The target is a HEPN domain-containing protein from Bacteroidota.

Target sequence: MLSVNEQNEYLDKHIPYRLNSLRAWDLYKLRRKAIEYDKEEDQRKCNWQSEYLDPAFEISIVFARALIQFLGLTCRGNQLEYFVSKMNEDVQVWDVIPGKPPYPISNLKNHEKQHLCNLIKMANKATAHMTTKYSTDEEFESLEPGRELIFNMVLEYVDNINTTNLWWLNESRD

Starting binder sequence: GEKELAKKYAEIEREFDSSSSSDGPFSRKFFEEMKEEFQKIRKENPGESLRSFLKKKNLSKEEVEVAFYYLLALLIISFYFS

Computed backbone of the complex, before any changes:
């Protein structure tokens, strides 16, 4: 059982940090567009890509799965299911907000459930293999709705997240 | 719009790759210094957003947008390995 100080650390730091990582998908999409614009650059090895973009994108996918599982959800086969971790060190939403149930699956439409499952499956694949397995535009496009969904689910469902630690919240909501 | 951002992204990416340890604009050194400065300002002003911080620099509108994403990636990696 987490102390009040530990609960506050999740709300102030660990959750906002993982939410921040979800914006790395926007960077990857922008870079894919830049490559399409400048065909000659498709073939070159890029230090920025190998040093920053690929690791940041993989981190964001892993954190997307972590956030889904934090809300008490996982994917088995192609079905979104409730999930209670058996690992003593794992923290789920009811540990941070005592009495909070898992995010209710009944609140999600079928296509939303599939978007979350797609993120979990990609995260499982990414942790098994590094690098270019996300190469098709269709694979990347299939992840974007899930990324937006899990961000909004966490922000709406988890009370008292310290939003001043979201690096973009003081920007226009345009 | 989106075409202009993609074009600017390609220009900055080439500059970053070509200036590995040199003093070109948008070099690795440039982004590392921006990261450290932003983290320092966040201690003094927790409400400072990454985009707002970058808008105070002498950068064009398109440059701010691309720099935002480069710096975001660097910040994610730095926190992940800290």
């Amino acid at each position: 059982m987490l102390s009040v100080n530990e609960q506050n650390e999740y709300l102030d730091k660990h959750i906002p940090y993982r939410l921040n990582s979800l914006r790395a998908w926007d960077l990857y999409k922008l870079r894919r567009k830049a490559i399409e614009y400048d065909k000659e650059e498709d073939q070159r090895k890029c230090n920025w890509q190998s040093e920053y973009l690929d690791p940041a994108f993989e981190i964001s996918i892993v954190f997307a799965r972590a956030l889904i599982q934090f809300l008490g959800l996982t994917c088995r086969g192609n079905q979104l299911e409730y999930f209670v971790s058996k690992m003593n060190e794992d923290v789920q939403v009811w540990d941070v907000i005592p009495g909070k149930p898992p995010y209710p699956i009944s609140n999600l439409k079928n296509h939303e459930k599939q978007h979350l499952c797609n993120l979990i499956k990609m995260a499982n694949k990414a942790t098994a293999h590094m690098t270019t397995k996300y190469s098709t535009d269709e694979e990347f496009e299939s992840l974007e709705p899930g990324r937006e969904l899990i961000f909004n689910m966490v922000l709406e469902y988890v009370d008292n997240i310290n939003t001043t630690n979201l690096w973009w919240l003081n920007e226009s909501r345009d | 719009g989106e075409k202009e951002l993609a074009k600017k992204y390609a220009e900055i990416e080439r500059e970053f790759d070509s200036s590995s340890s040199s003093d070109g604009p948008f070099s690795r050194k440039f982004f590392e210094e921006m990261k450290e400065e932003f983290q320092k300002i966040r201690k003094e002003n927790p409400g400072e957003s990454l985009r707002s911080f970058l808008k105070k620099k002498n950068l064009s509108k398109e440059e701010v947008e691309v720099a935002f994403y480069y710096l975001l990636a660097l910040l994610i990696i730095s926190f992940y390995f800290s």

Every structure and binding outcome here comes from computation rather than experiment.

## Variant 1: Y9D, G47A, L50V

These mutations alter the binder's first helix, a loop and its third helix. The starting design, our first incumbent, has no reliable pose from which to read contacts. In this binder, the trio is predicted to reduce binding. The variant is also unplaced, leaving the cause unknown.

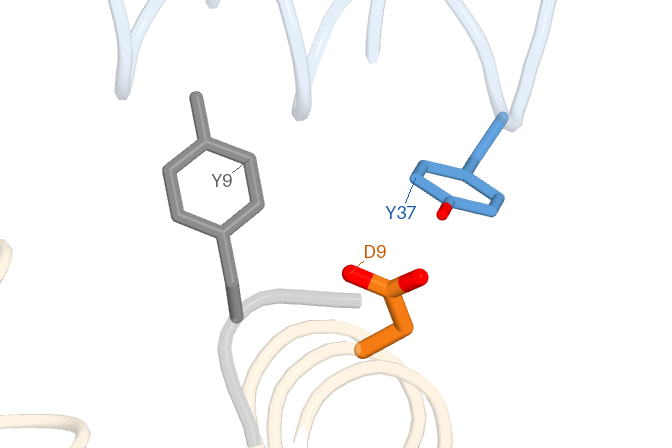
Y9D near target Tyr37, with the old binder overlaid on the new pose (old side chain gray, new orange, target residues blue). Only one of the repeated predictions is pictured each time, with dashes for its possible hydrogen bonds; only those that persist from model to model count as bonds in the text.

## Variant 2: E32N

Binder Glu32, in helix 2, trades its charge for an amide. Summary for E32N: a neutral change in predicted binding. No dependable pose emerges, and the incumbent stays.

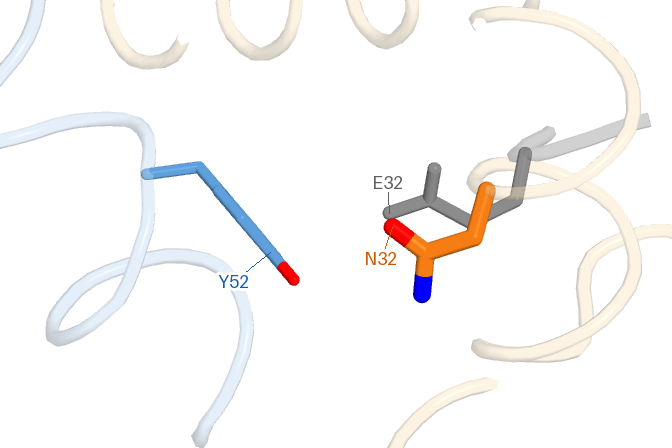
E32N with target Tyr52.

## Variant 3: Y9E

Binder Tyr9, in helix 1, becomes acidic. Swapping in Y9E is expected to leave an equally good binder. Its placement remains uncertain, and the tyrosine is retained.

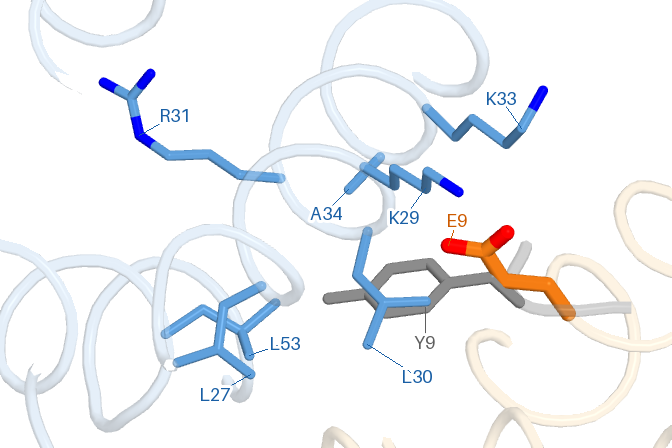
Y9E with target Leu27, Leu30, Arg31 and Ala34.

## Variant 4: R42Y, R51M, I76M

The binder loses arginines from helices 2 and 3 and a branched side chain from helix 4. This variant's predicted affinity stays about level with the incumbent's. No clear interface forms, and none of the mutations is kept.

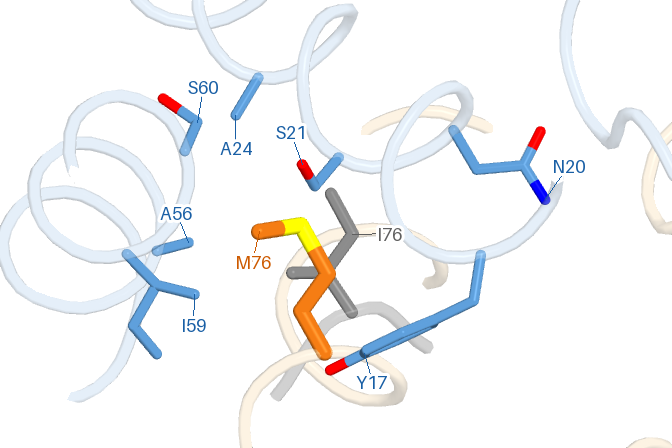
I76M with target Tyr17, Asn20, Ser21 and Ile59.

## Variant 5: L72R

A positive charge replaces binder Leu72 in helix 4. In the L72R variant, modelled recognition of the target is poorer than in the incumbent. There are no trustworthy contacts to explain why.

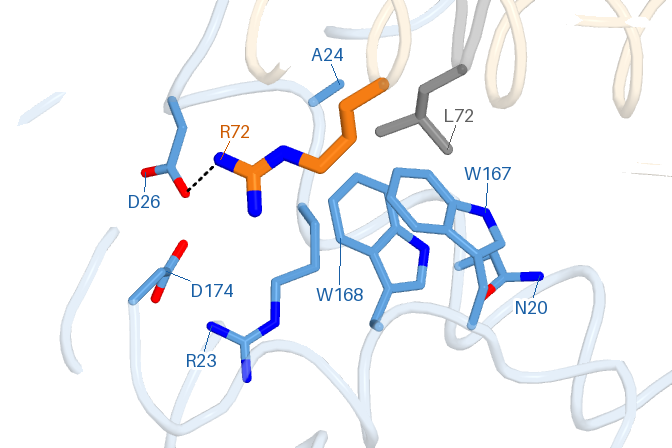
L72R with target Asn20, Arg23 and Trp167.

## Variant 6: A6W

Binder Ala6, in helix 1, becomes a bulky tryptophan. In this binder, A6W reduces predicted binding. Crowding is conceivable, but neither design is placed well enough to tell.

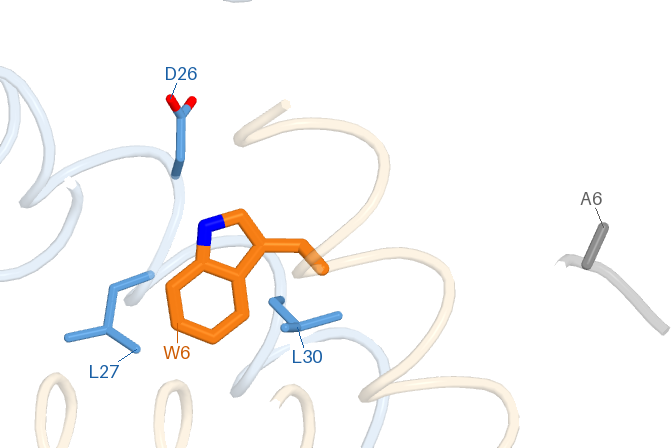
A6W near target Asp26, Leu27 and Leu30, with the old binder overlaid on the new pose.

## Variant 7: E13D, P46D, F68D

Aspartates enter the binder's helix 1, a loop and helix 4. Summary for the trio: a predicted setback. With the pose still unresolved, no single mutation can be blamed.

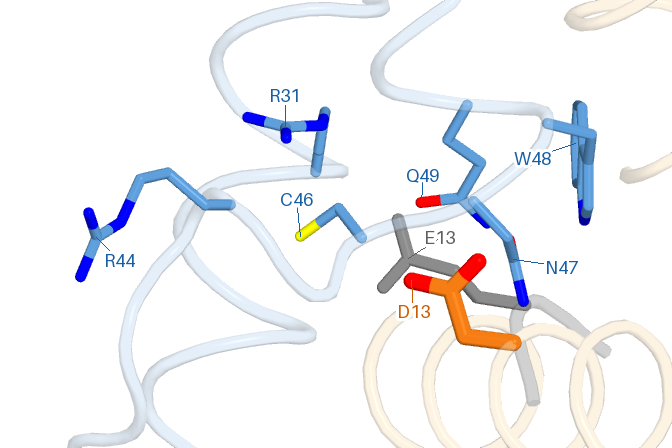
E13D with target Arg31, Arg44 and Trp48.

## Variant 8: L74I

Binder Leu74, in helix 4, has no established contacts and becomes its isomer. Swapping in L74I is predicted to make a stronger binder, and this variant becomes the incumbent. A credible pose appears, with Ile74 against target Trp48 and Tyr52. Branching closer to the backbone may fit this aromatic pair better.

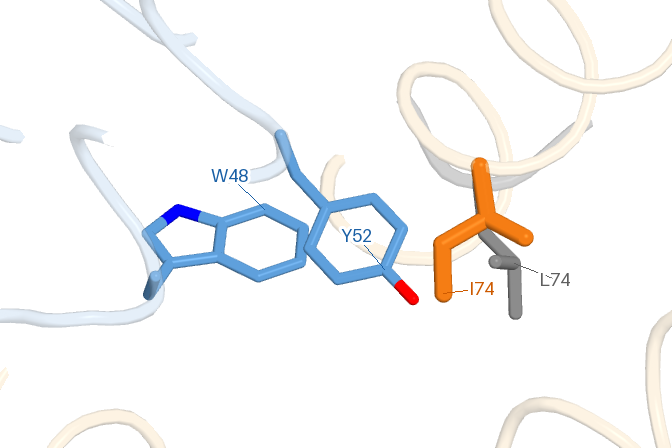
L74I with target Trp48 and Tyr52.

## Variant 9: L50Y

Binder Leu50, in helix 3, rests against target Trp167, and their backbones share a hydrogen bond. The L50Y variant's predicted affinity sinks below the incumbent's. The pose becomes uncertain, perhaps because a rigid ring cannot reproduce leucine's fit.

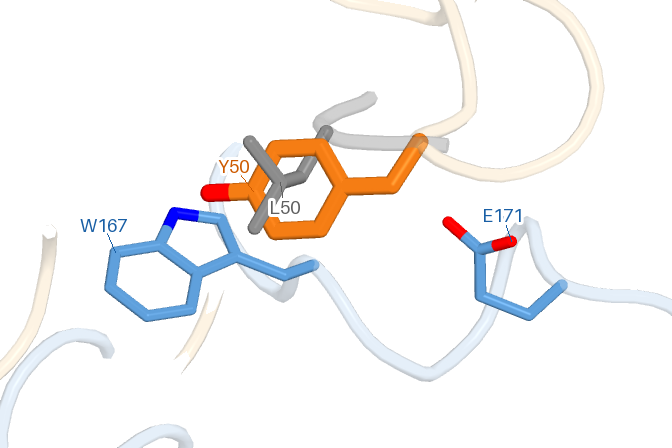
L50Y with target Trp167 and Glu171.

## Variant 10: L72D

Binder Leu72 lies against target Arg23 and Trp167. In the L72D variant, modelled recognition is far poorer than in the incumbent, and no reliable pose survives. Although aspartate could in principle pair with Arg23, arginine also fared badly here, suggesting that the position tolerates neither charge.

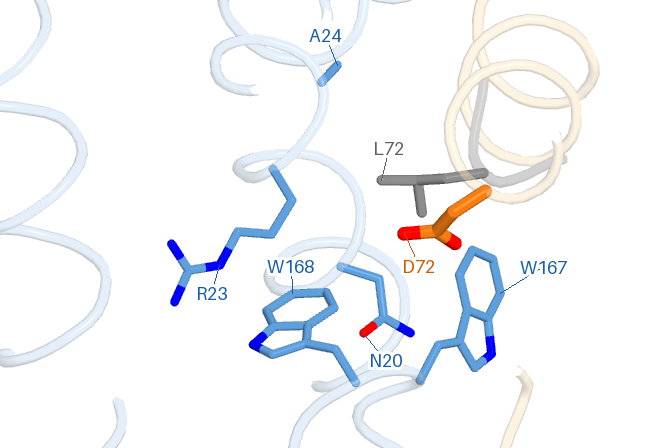
L72D overlaid on the earlier pose, with target Asn20, Arg23 and Trp167.

## Variant 11: L50E

Binder Leu50, the partner of target Trp167, now becomes glutamate. In this binder, L50E sharply reduces predicted binding. The binder loses its defined placement. Together with L50Y, this suggests that both nonpolar character and shape matter beside the tryptophan.

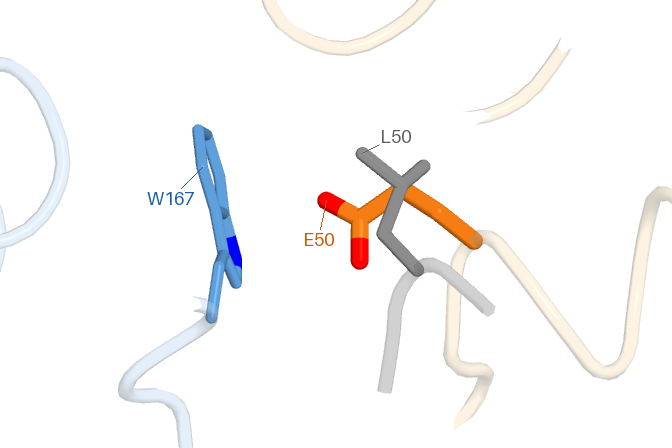
L50E with target Trp167.

## Variant 12: G47L

Binder Gly47 sits in a loop, its backbone hydrogen-bonded to target Asn170. Summary for G47L: a large predicted setback. No convincing pose remains. Glycine permits backbone angles that other residues resist, and the loop may depend on them.

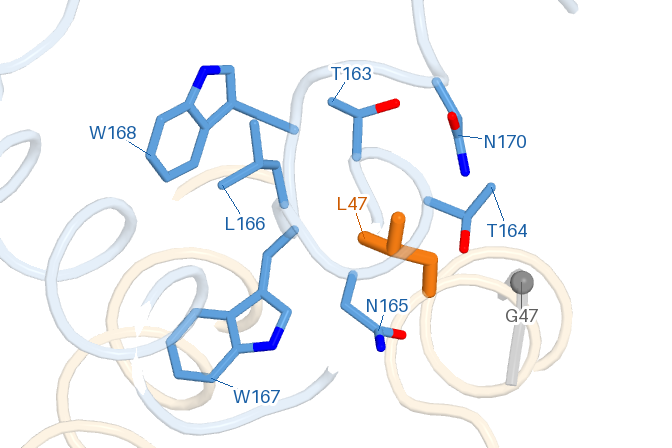
G47L overlaid on the earlier pose, with target Asn165, Trp167 and Asn170.

## Variant 13: I77P, F79T

In helix 4, binder Ile77 contacts target Tyr52, Pro55 and Ala56, while binder Phe79 meets target Tyr17. Swapping in this pair is expected to leave a weaker binder. The pose is no longer dependable. Proline may distort the helix and threonine gives up aromatic packing, but their effects cannot be separated.

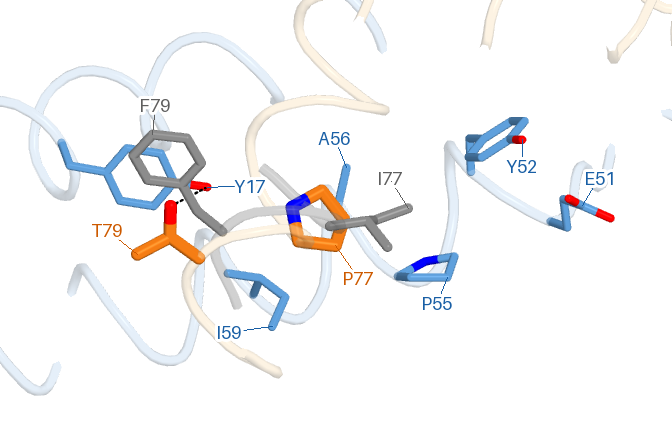
I77P and F79T with target Tyr17, Tyr52, Pro55 and Ala56.

## Variant 14: Y70M, L72N

Binder Tyr70 leans on target Trp48, and binder Leu72 on target Arg23 and Trp167. This variant's predicted affinity rises far above the incumbent's, so both mutations carry forward.

Met70 keeps the Trp48 contact and reaches target Leu27. Asn72 still touches Trp167 and hydrogen-bonds to the backbone of target Asn20. Elsewhere, binder Leu5 gains target Leu30, while binder Tyr9 and Ile76 lose target Ala34 and Ala56, respectively. Methionine's flexibility may improve packing, and asparagine offers a hydrogen bond without the charge of aspartate or arginine. Either or both could account for the gain.

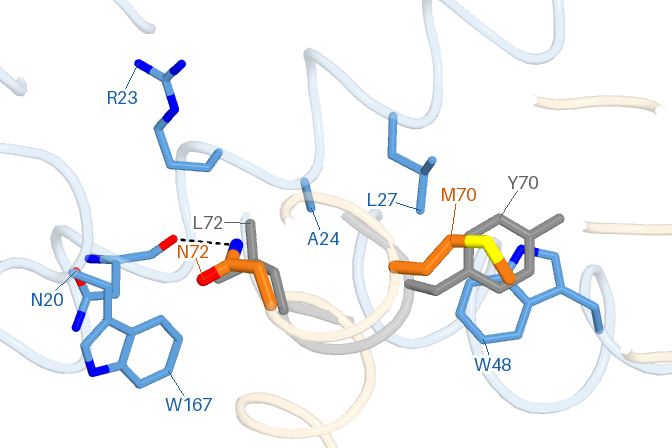
Y70M and L72N with target Asn20, Leu27, Trp48 and Trp167.

## Variant 15: A6Q, M70E

Binder Ala6 nestles against target Lys33, Ala34 and Tyr37, and binder Met70 against target Leu27 and Trp48. In this variant, modelled recognition is much poorer than in the incumbent. The binder cannot be placed reliably. Glutamine may crowd a site where tryptophan also fared poorly, or glutamate may bury a charge against nonpolar partners.

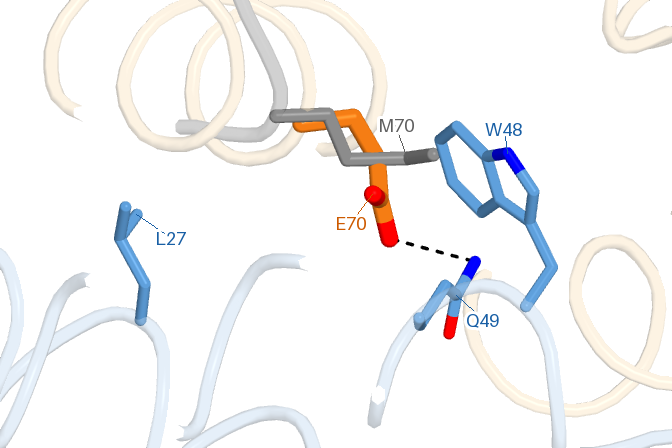
M70E with target Leu27, Trp48 and Gln49.

## Variant 16: R51N

Binder Arg51, in helix 3, forms a salt bridge with target Glu171 but also lies near the positive target Arg23. In this binder, R51N boosts predicted binding and gives a new incumbent.

Asn51 touches target Leu169. Binder Phe68 gains packing and Asn72 a hydrogen bond with target Trp167, while binder Leu50 loses its backbone bond to that residue. Relief of repulsion plausibly outweighs the lost bridge. Variant 4 also removed this charge without predicted benefit, but it carried other mutations and lacked a settled pose.

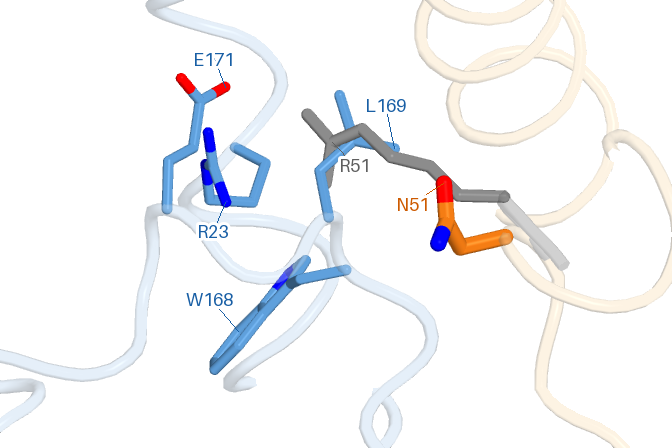
R51N with target Arg23, Leu169 and Glu171.

## Variant 17: D17N, Y69L, I77V

Binder Asp17, in helix 1, forms a salt bridge with target Arg44, touches Cys46 and Asn47, and hydrogen-bonds to the Asn47 and Trp48 backbones. Binder Tyr69 hydrogen-bonds to target Arg23 and contacts Asp26, Leu27 and Leu30. Binder Ile77 meets target Tyr52, Pro55 and Ala56. Summary for the trio: a predicted improvement, and all three are kept.

Asn17 retains only the bond to the target's Trp48 backbone. Leu69 lies against target Arg23, Asp26 and Leu27, and Val77 keeps isoleucine's partners. Binder Arg14 switches its salt bridge from target Glu41 to Asp38, and binder Ile76 gains target Asn20. Smaller side chains may seat helix 4 better, though the contacts single out no cause.

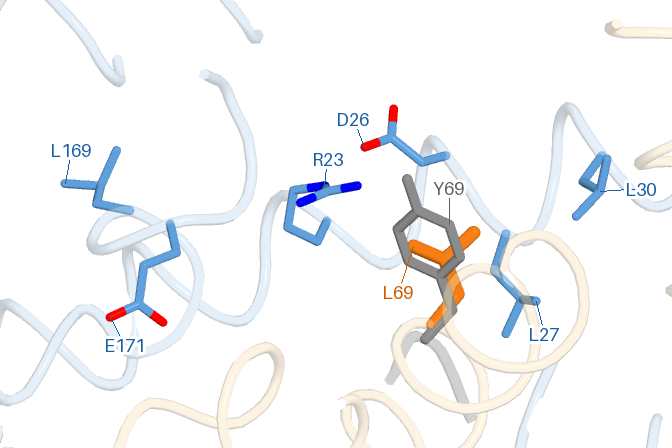
Y69L with target Arg23, Asp26, Leu27 and Leu30.

## Variant 18: F68N

Binder Phe68, in helix 4, presses against target Arg23, Trp167 and Trp168. Swapping in F68N is predicted to leave about as good a binder, so the incumbent stands. Asn68 hydrogen-bonds to Arg23, and binder Asn51 picks up target Glu171. These contacts may offset the lost aromatic packing.

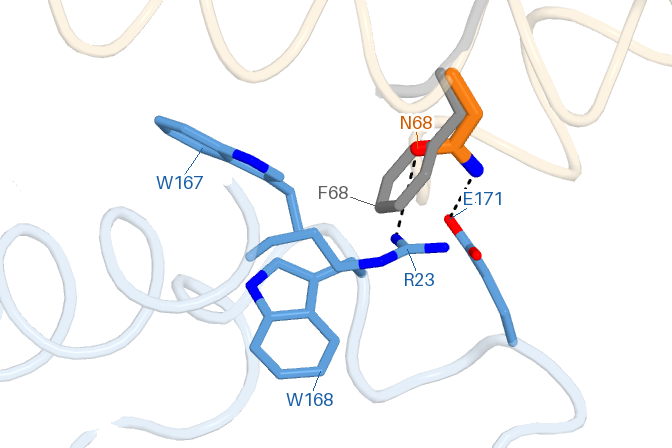
F68N with target Arg23, Trp167 and Trp168.

## What the target favors

The best design is variant 17, which carries D17N, R51N, Y69L, Y70M, L72N, L74I and I77V. It has a confidently modelled interface and far better predicted binding than the start.

Final binder sequence: GEKELAKKYAEIEREFNSSSSSDGPFSRKFFEEMKEEFQKIRKENPGESLNSFLKKKNLSKEEVEVAFLMLNAILIVSFYFS

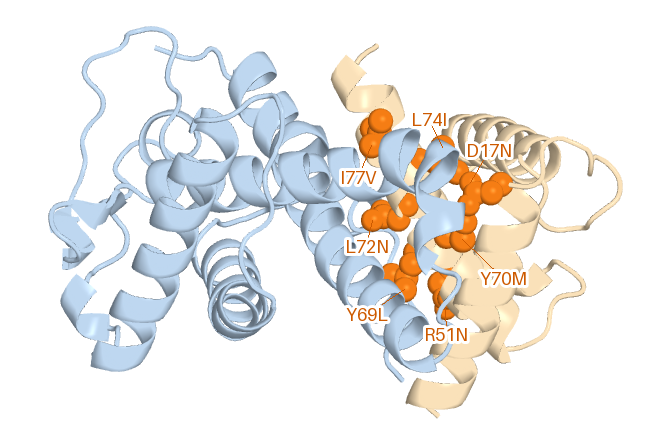
The final complex, with the target pale blue, the binder pale orange and side chains that differ from the start as orange spheres.

The predictions favor a largely nonpolar helix 4. Binder Met70, Ile74 and Val77 cover the target surface formed by Trp48, Tyr52, Pro55 and Ala56, while binder Leu69 meets target Leu27. Binder Ile76, Phe79 and Tyr80 extend the interface across target Tyr17, Ile59 and Phe63. Target Trp167 gathers binder Phe38, Leu50, Phe68 and Leu75, although position 68 also accepts asparagine.

Near target Arg23 and Asn20, the models favor uncharged amides at binder positions 51 and 72. Helix 1 contributes a small Ala6, an aromatic Tyr9 and Phe16, and salt bridges from Glu13 and Arg14 to target Arg31 and Asp38.

The predictions disfavor either charge at binder position 72, tyrosine or glutamate at 50, leucine in place of Gly47, and bulk at 6. Glutamate at 70, proline at 77 and threonine at 79 are also suspect, though each was tested only alongside another mutation.